The target is a putative anthranilate synthase from bacteria.

Target sequence: MFGVCLGLQGIVEAFGGELGVLDYPMHGKPSTVRHRGVGIFEGLPTEFQVGRYHSLFARRETFPACLEVTAETEDGVIMGVRHRELPIEAVQFHPESILTAEGDHGLKLMENAVKLGKTAKVGLG

Starting binder sequence: QLARYIRLYIILARRFPHASPADISALLAAMRLNELADESDDDSDESNRRIVREALRLQRELDRLAASGYFAHQ

Folding the sequences together gives this model.
């Protein structure tokens, strides 16, 4: 399962985490995302810029133990999560946004998300 | 298939009134991507790229409808 934006927020809440409201909503403003190079981030540059279109964020103090953070902004906003055991990953940003439209990075992330879905279906890792 | 996503869009917009049109279309594109991956038996890179293109095509169509005001009274 791959989630985007509202999908990340829903996954965090479904596993018992809480959401907060950003002091300043992010509507089209660029942010640099740093990630761990795991899961859907495999093969992507360690850092890249994304457009953000959200006012809600996952709070760290209630972040579910069964999830792990896979990406964040420089100031610590969670931008990627995955379940430690289940084939569930999500990003807060839009992979296809203009700022990730060096094209290949957003497309590569989405290709990795397709692979996640196909691997989970087979059940052989 | 577009008609189903139009219905889902309307439901999500009512359920999450503060979500932007782009947030809703991106969620539905990810949903379509998950469905296509689940239905596919082909592991090739070409199949993966085709699934991504199809999901993005849906997202663009929903964005186009939203921008035209189609969902304003739905």

Every structure and outcome here is computed, so a label of better or worse reflects a prediction and not a measured affinity.

## Step 1: N48D

Asn48, in the binder's third helix, packs against target Val114 and hydrogen bonds to target Lys118. Changing it to aspartate is predicted to be helpful. Asp48 keeps the Val114 contact and forms salt bridges with target Lys115 and Lys118, while binder Asp45 also pairs with Lys115. A carboxylate probably suits this lysine-rich helix better than a neutral amide of the same size. N48D enters the running best.

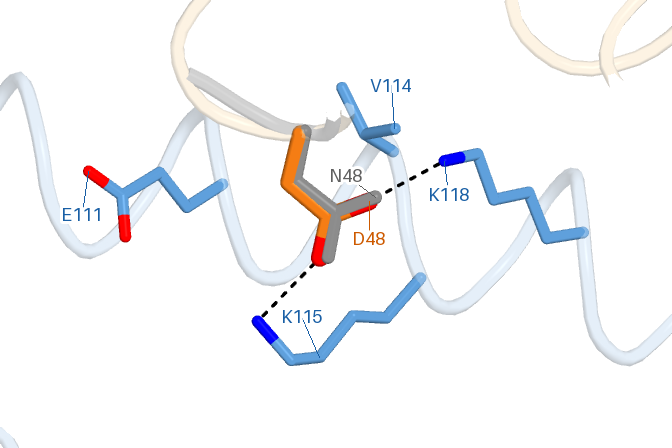
N48D beside target Glu111, Val114, Lys115 and Lys118, with the old side chain gray, the new one orange and the target's residues blue. Throughout, dashed lines are the polar contacts of just the one model drawn; only those that persist from model to model count as bonds in the text.

## Step 2: E39D

Binder Glu39, at the end of the second helix, only grazes target Lys121. With aspartate in its place, the design scores below the running best. Asp39 has the same charge and the same marginal contact, so the interface offers no explanation. Aspartate's weaker tendency to form helices may contribute. Glu39 stays.

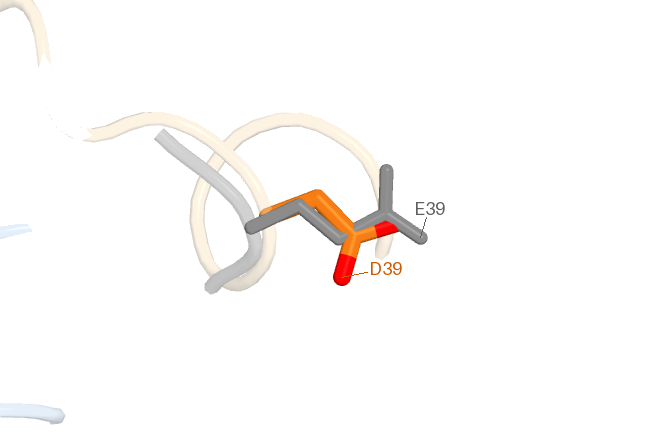
E39D, with no target residue near enough to be drawn.

## Step 3: N34L

From the binder's second helix, Asn34 lies against target Met1 and Phe2 and hydrogen bonds to the backbone of Phe2. Leucine here is expected to hurt badly. It touches the same residues but cannot make the hydrogen bond, which probably leaves a polar group on the target's strand covered and without a partner. Asn34 is kept.

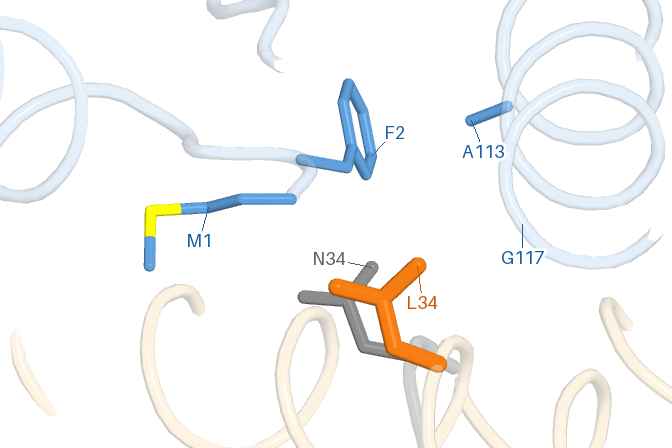
N34L with target Met1, Phe2, Ala113 and Gly117.

## Step 4: D42N

Asp42 sits in the loop between the binder's second and third helices and is linked to target Lys118 by a backbone hydrogen bond. Predicted binding is greatly reduced with asparagine. The hydrogen bond survives, so the direct contacts do not account for the loss. The negative charge may matter at longer range, by attracting the target's lysines or steadying the loop. The substitution is dropped.

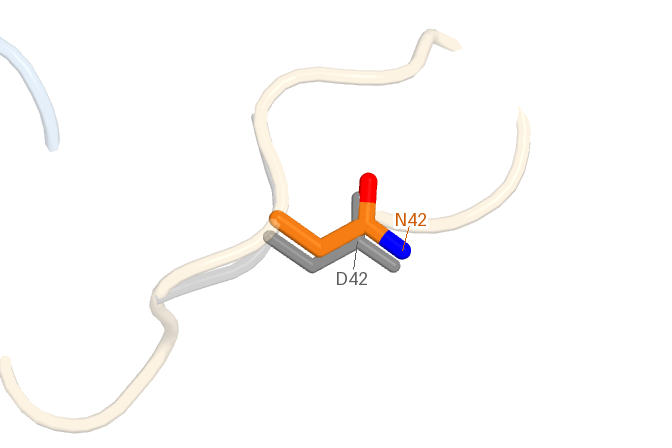
D42N, shown without target residues because none is close enough.

## Step 5: A26G

Ala26, in the binder's second helix, lightly brushes target Val4, His94 and Glu96. Trimming it to glycine is predicted to be harmless, though it brings no gain. Gly26 remains just within reach of Val4 and His94 and loses touch with Glu96. The methyl group seems to contribute little at this spot. The running best retains Ala26.

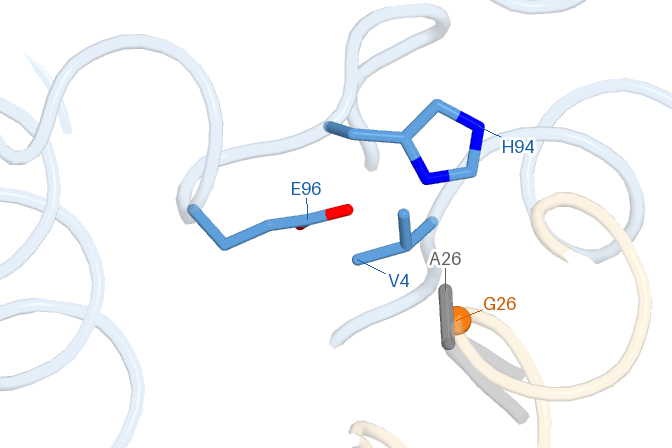
A26G near target Val4, His94 and Glu96.

## Step 6: V52N

Binder Val52, in the third helix, rests on target Met110 and Glu111. The asparagine variant scores far below the running best. It cannot be placed on the target with confidence, so no new contacts can be described. A likely cause is that the amide takes poorly to burial against methionine, where valine offers a compact nonpolar surface. Val52 stays.

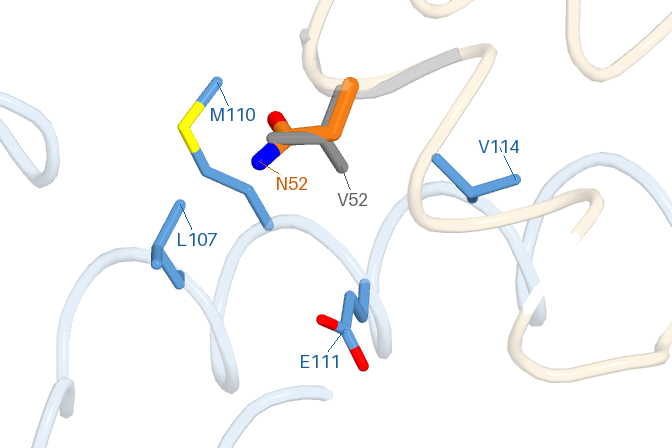
V52N, overlaid on the earlier design's pose, with target Leu107, Met110, Glu111 and Val114.

## Step 7: D38L

Near the end of the binder's second helix, Asp38 meets target Lys121 through a backbone hydrogen bond. Leucine at this position is expected to help. The bond remains, and the new side chain also packs against Lys121. Aspartate was forming no salt bridge there, and a nonpolar side chain may simply suit the site better, whether or not the added packing matters. D38L joins N48D in the running best.

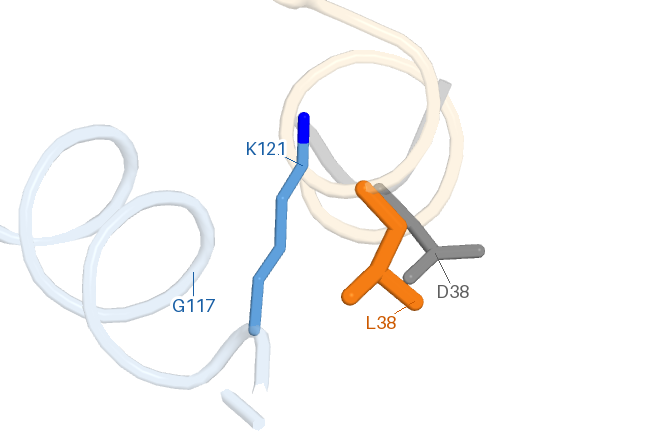
D38L next to target Gly117 and Lys121.

## Step 8: L27T

In the running best, Leu27 of the binder's second helix makes only glancing contact with target Gly7. Predicted binding is improved when it becomes threonine. Thr27 hydrogen bonds to the backbone of target Val4 and Leu6 and packs on Leu6. Binder Phe16 also settles against Leu6, while binder Asp23 stops packing on it.

Threonine carries both a hydroxyl and a methyl group, which plausibly suits a site where available backbone lies beside a nonpolar side chain. L27T is carried forward with N48D and D38L.

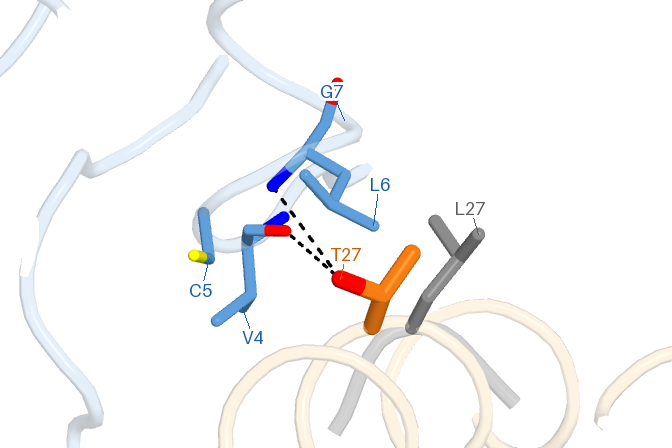
L27T with target Val4, Cys5, Leu6 and Gly7.

## Step 9: S40T

Ser40, in the loop after the binder's second helix, has a backbone hydrogen bond with target Lys121. Threonine leaves predicted binding essentially unchanged. The bond is preserved, and the extra methyl group appears to fit without finding anything useful to touch. Ser40 remains in the running best.

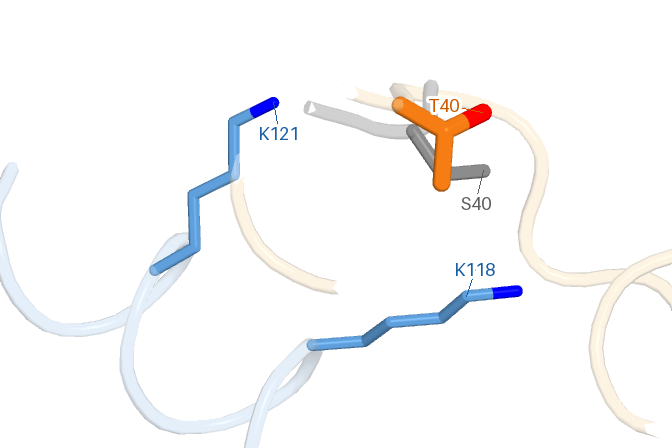
S40T beside target Lys118 and Lys121.

## Step 10: D42E

Binder Asp42, with its backbone hydrogen bond to target Lys118, now becomes glutamate. The design scores about level with the running best, and the bond persists. The contrast with step 4 is informative: asparagine keeps the size and loses the charge, whereas glutamate changes the size and keeps the charge. Charge therefore appears to be what this position supplies. Asp42 is retained.

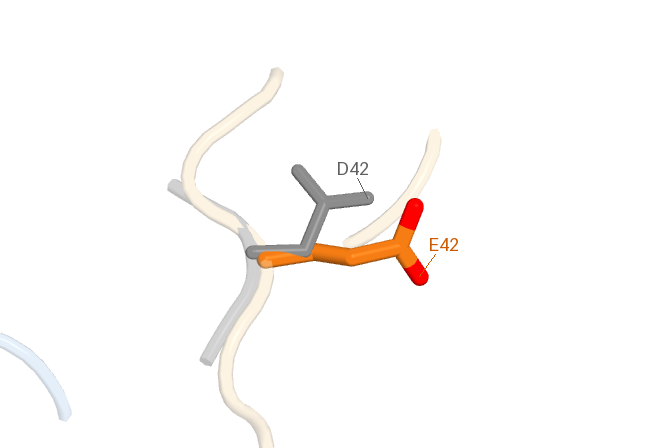
D42E, with no target residue within drawing range.

## Step 11: A30I

Ala30, in the binder's second helix, packs against Phe2 and Val4 of the target's first strand. Isoleucine is predicted to be very harmful. It keeps those contacts and reaches target Gly3 as well, but binder Asn34 no longer packs on target Met1. The branched side chain is probably too bulky for the gap and disturbs how the helix sits on the strand, so touching more of the target is no advantage. Ala30 stays.

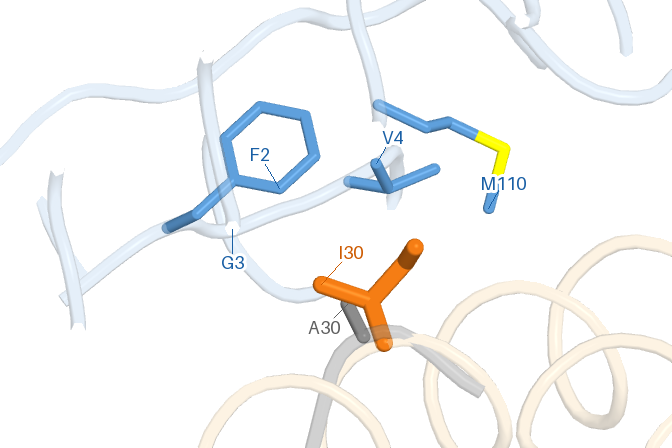
A30I among target Phe2, Gly3, Val4 and Met110.

## Step 12: N34I

Isoleucine replaces binder Asn34, which packs on target Met1 and Phe2 and hydrogen bonds to the Phe2 backbone. This variant scores below the running best. Like leucine in step 3, Ile34 preserves the packing and gives up the hydrogen bond. The same loss from differently shaped nonpolar residues suggests that the polar amide is what counts. The substitution is set aside.

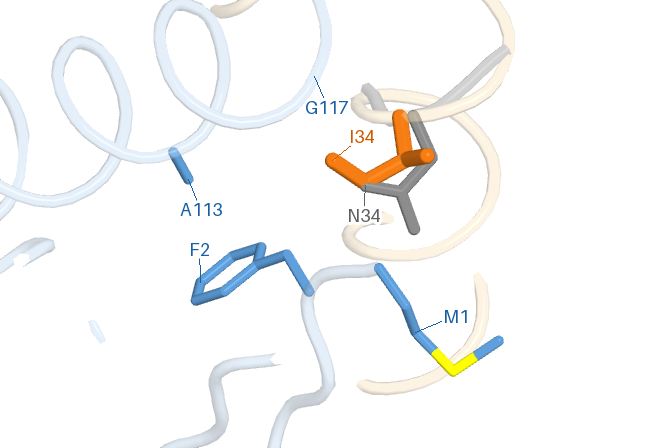
N34I with target Met1, Phe2, Ala113 and Gly117.

## Step 13: D45N

Asp45, at the start of the binder's third helix, forms a salt bridge with target Lys115. Asparagine is expected neither to help nor to hurt. Asn45 hydrogen bonds to the same lysine, and farther away binder Asn34 loses its packing on target Met1. A neutral partner may suffice because binder Asp48 still offers Lys115 a negative charge. The Met1 contact also seems dispensable, so its loss alone is unlikely to explain step 11. Asp45 is kept.

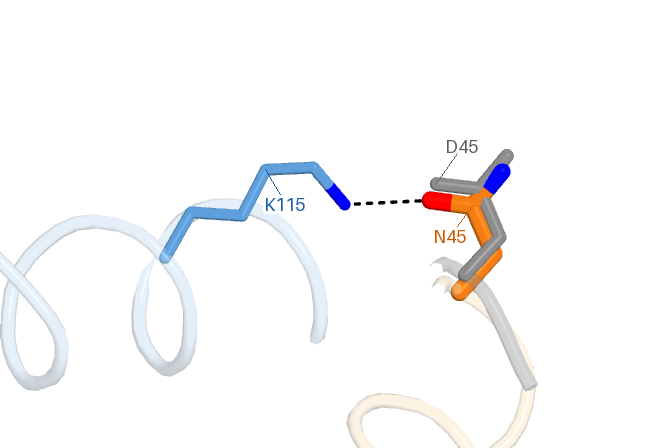
D45N facing target Lys115.

## Step 14: S40K

Binder Ser40, the loop residue with a backbone hydrogen bond to target Lys121, is changed to lysine. The substitution is predicted to be harmful. The bond disappears, and Lys40 only skims target Lys118 and Lys121. Since small, neutral threonine is tolerated, the likely trouble is a long, positive side chain close to the target's own positive charges. Ser40 stays.

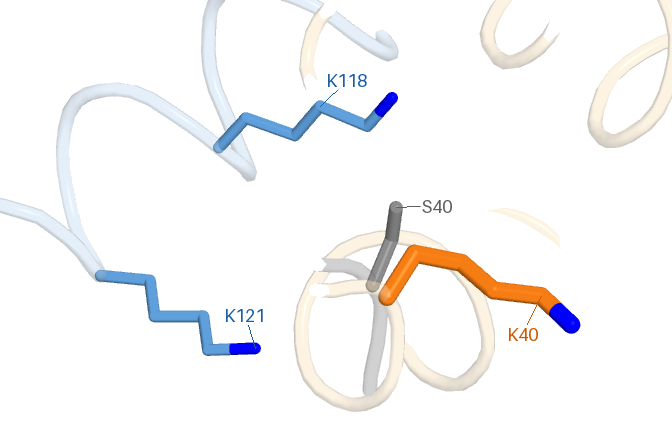
S40K near target Lys118 and Lys121.

## Step 15: F16L

Phe16, in a binder loop ahead of the second helix, leans on target Leu6. With leucine, predicted binding is about the same. Leu16 packs on Leu6 too, suggesting that this contact is served by a nonpolar side chain and has no special need for an aromatic ring. The running best keeps Phe16.

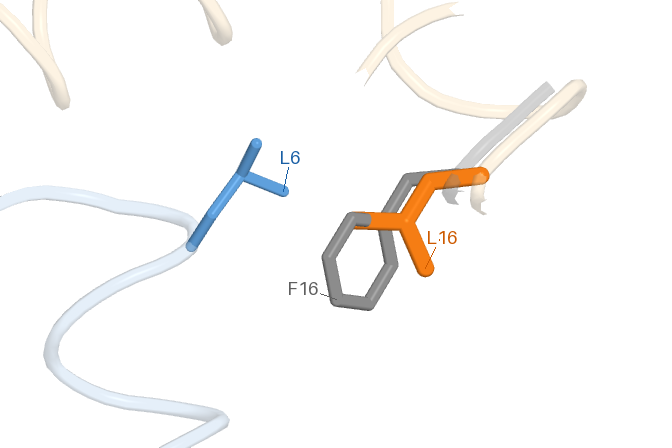
F16L against target Leu6.

## Step 16: D48Q

Binder Asp48 packs on target Val114 and forms salt bridges with target Lys115 and Lys118. Glutamine in its place scores far below the running best. Gln48 packs on Val114 and Lys115, but the salt bridges are gone. Binder Asp45 also loses its pairing with Lys115 and binder Ser47 its hydrogen bond to Lys118, and a new salt bridge from binder Asp43 to Lys118 does not make up for them.

Both neutral amides, asparagine and glutamine, fare worse than aspartate here. The carboxylate probably helps organize the polar network around these lysines, and it is retained.

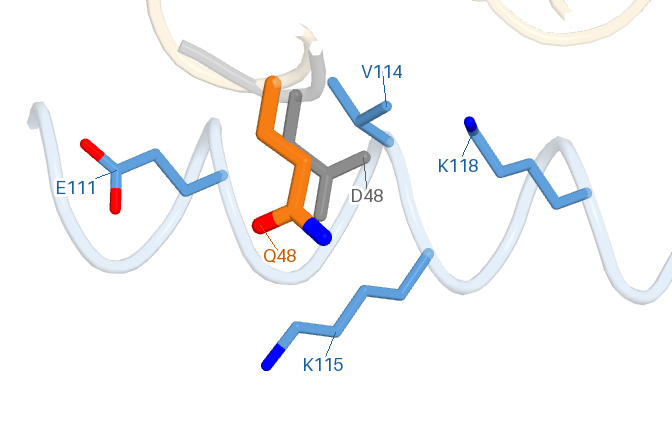
D48Q with target Glu111, Val114, Lys115 and Lys118.

## Step 17: L38V

Binder Leu38 packs against target Lys121 and shares a backbone hydrogen bond with it. Shortening it to valine is predicted to be harmless, with no improvement. Val38 keeps the bond and loses the packing. The gain in step 7 may therefore owe more to exchanging aspartate for a nonpolar residue than to leucine's reach toward the lysine. Leu38 remains.

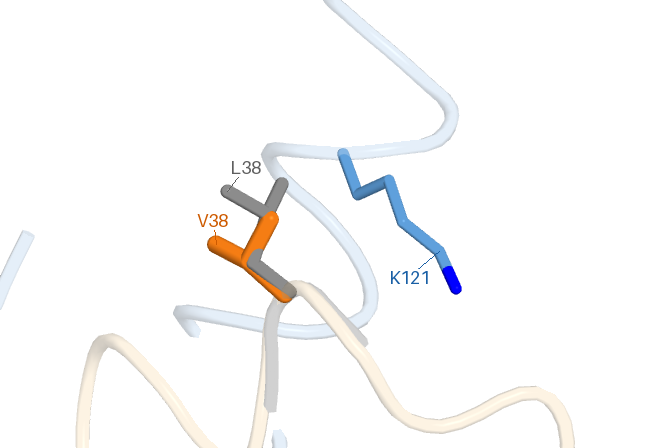
L38V beside target Lys121.

## Step 18: L33R

Leu33, in the binder's second helix, nestles against target Met110, Ala113 and Val114. Arginine is expected to hurt severely. Of those partners Arg33 keeps only Met110, and packing is also lost between binder Asn34 and target Met1, binder Leu38 and target Lys121, and binder Arg49 and target Glu111. A long, charged side chain probably cannot be accommodated on this hydrophobic patch and loosens the fit of both helices. Leu33 stays.

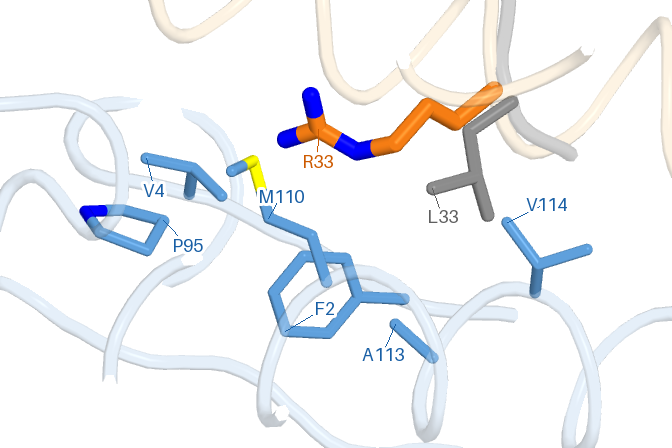
L33R among target Phe2, Val4, Pro95, Met110, Ala113 and Val114.

## The final design and what the target favors

The best design overall carries L27T+D38L+N48D. It scores far above the starting binder, and its interface is predicted with confidence.

Final binder sequence: QLARYIRLYIILARRFPHASPADISATLAAMRLNELALESDDDSDESDRRIVREALRLQRELDRLAASGYFAHQ

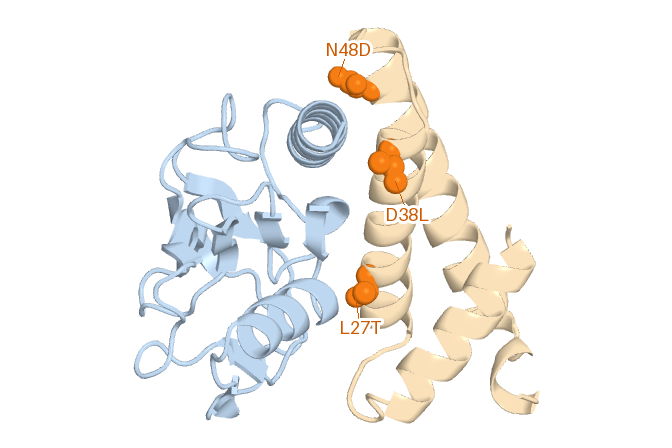
The whole final complex, with the target pale blue, the binder pale orange and the side chains that differ from the start as orange spheres.

The predictions favor a nonpolar center on the target helix bearing Met110, Ala113 and Val114. Binder Leu33 and Val52 cover this surface, and arginine at 33 or asparagine at 52 carries a large predicted cost.

Along the target's first strand and the residues just beyond it, they favor a close fit with polar side chains that pair with the backbone. On the binder this means threonine at 27 and asparagine at 34, with a small alanine between them at 30. Bulk at 30 and purely nonpolar residues at 34 are best avoided. Nearby, binder position 16 accepts phenylalanine or leucine, and position 26 alanine or glycine.

Around target Lys115, Lys118 and Lys121, the predictions favor negative charge at particular binder positions: aspartate at 48, and aspartate or glutamate at 42. The preference is selective, since 45 tolerates a neutral amide, 38 does better with a nonpolar residue than with aspartate, and 39 prefers glutamate to aspartate. Position 40 suits a small, neutral side chain. The changes to avoid in this region are neutralizing 42 or 48 and placing a lysine at 40, next to the target's own lysines.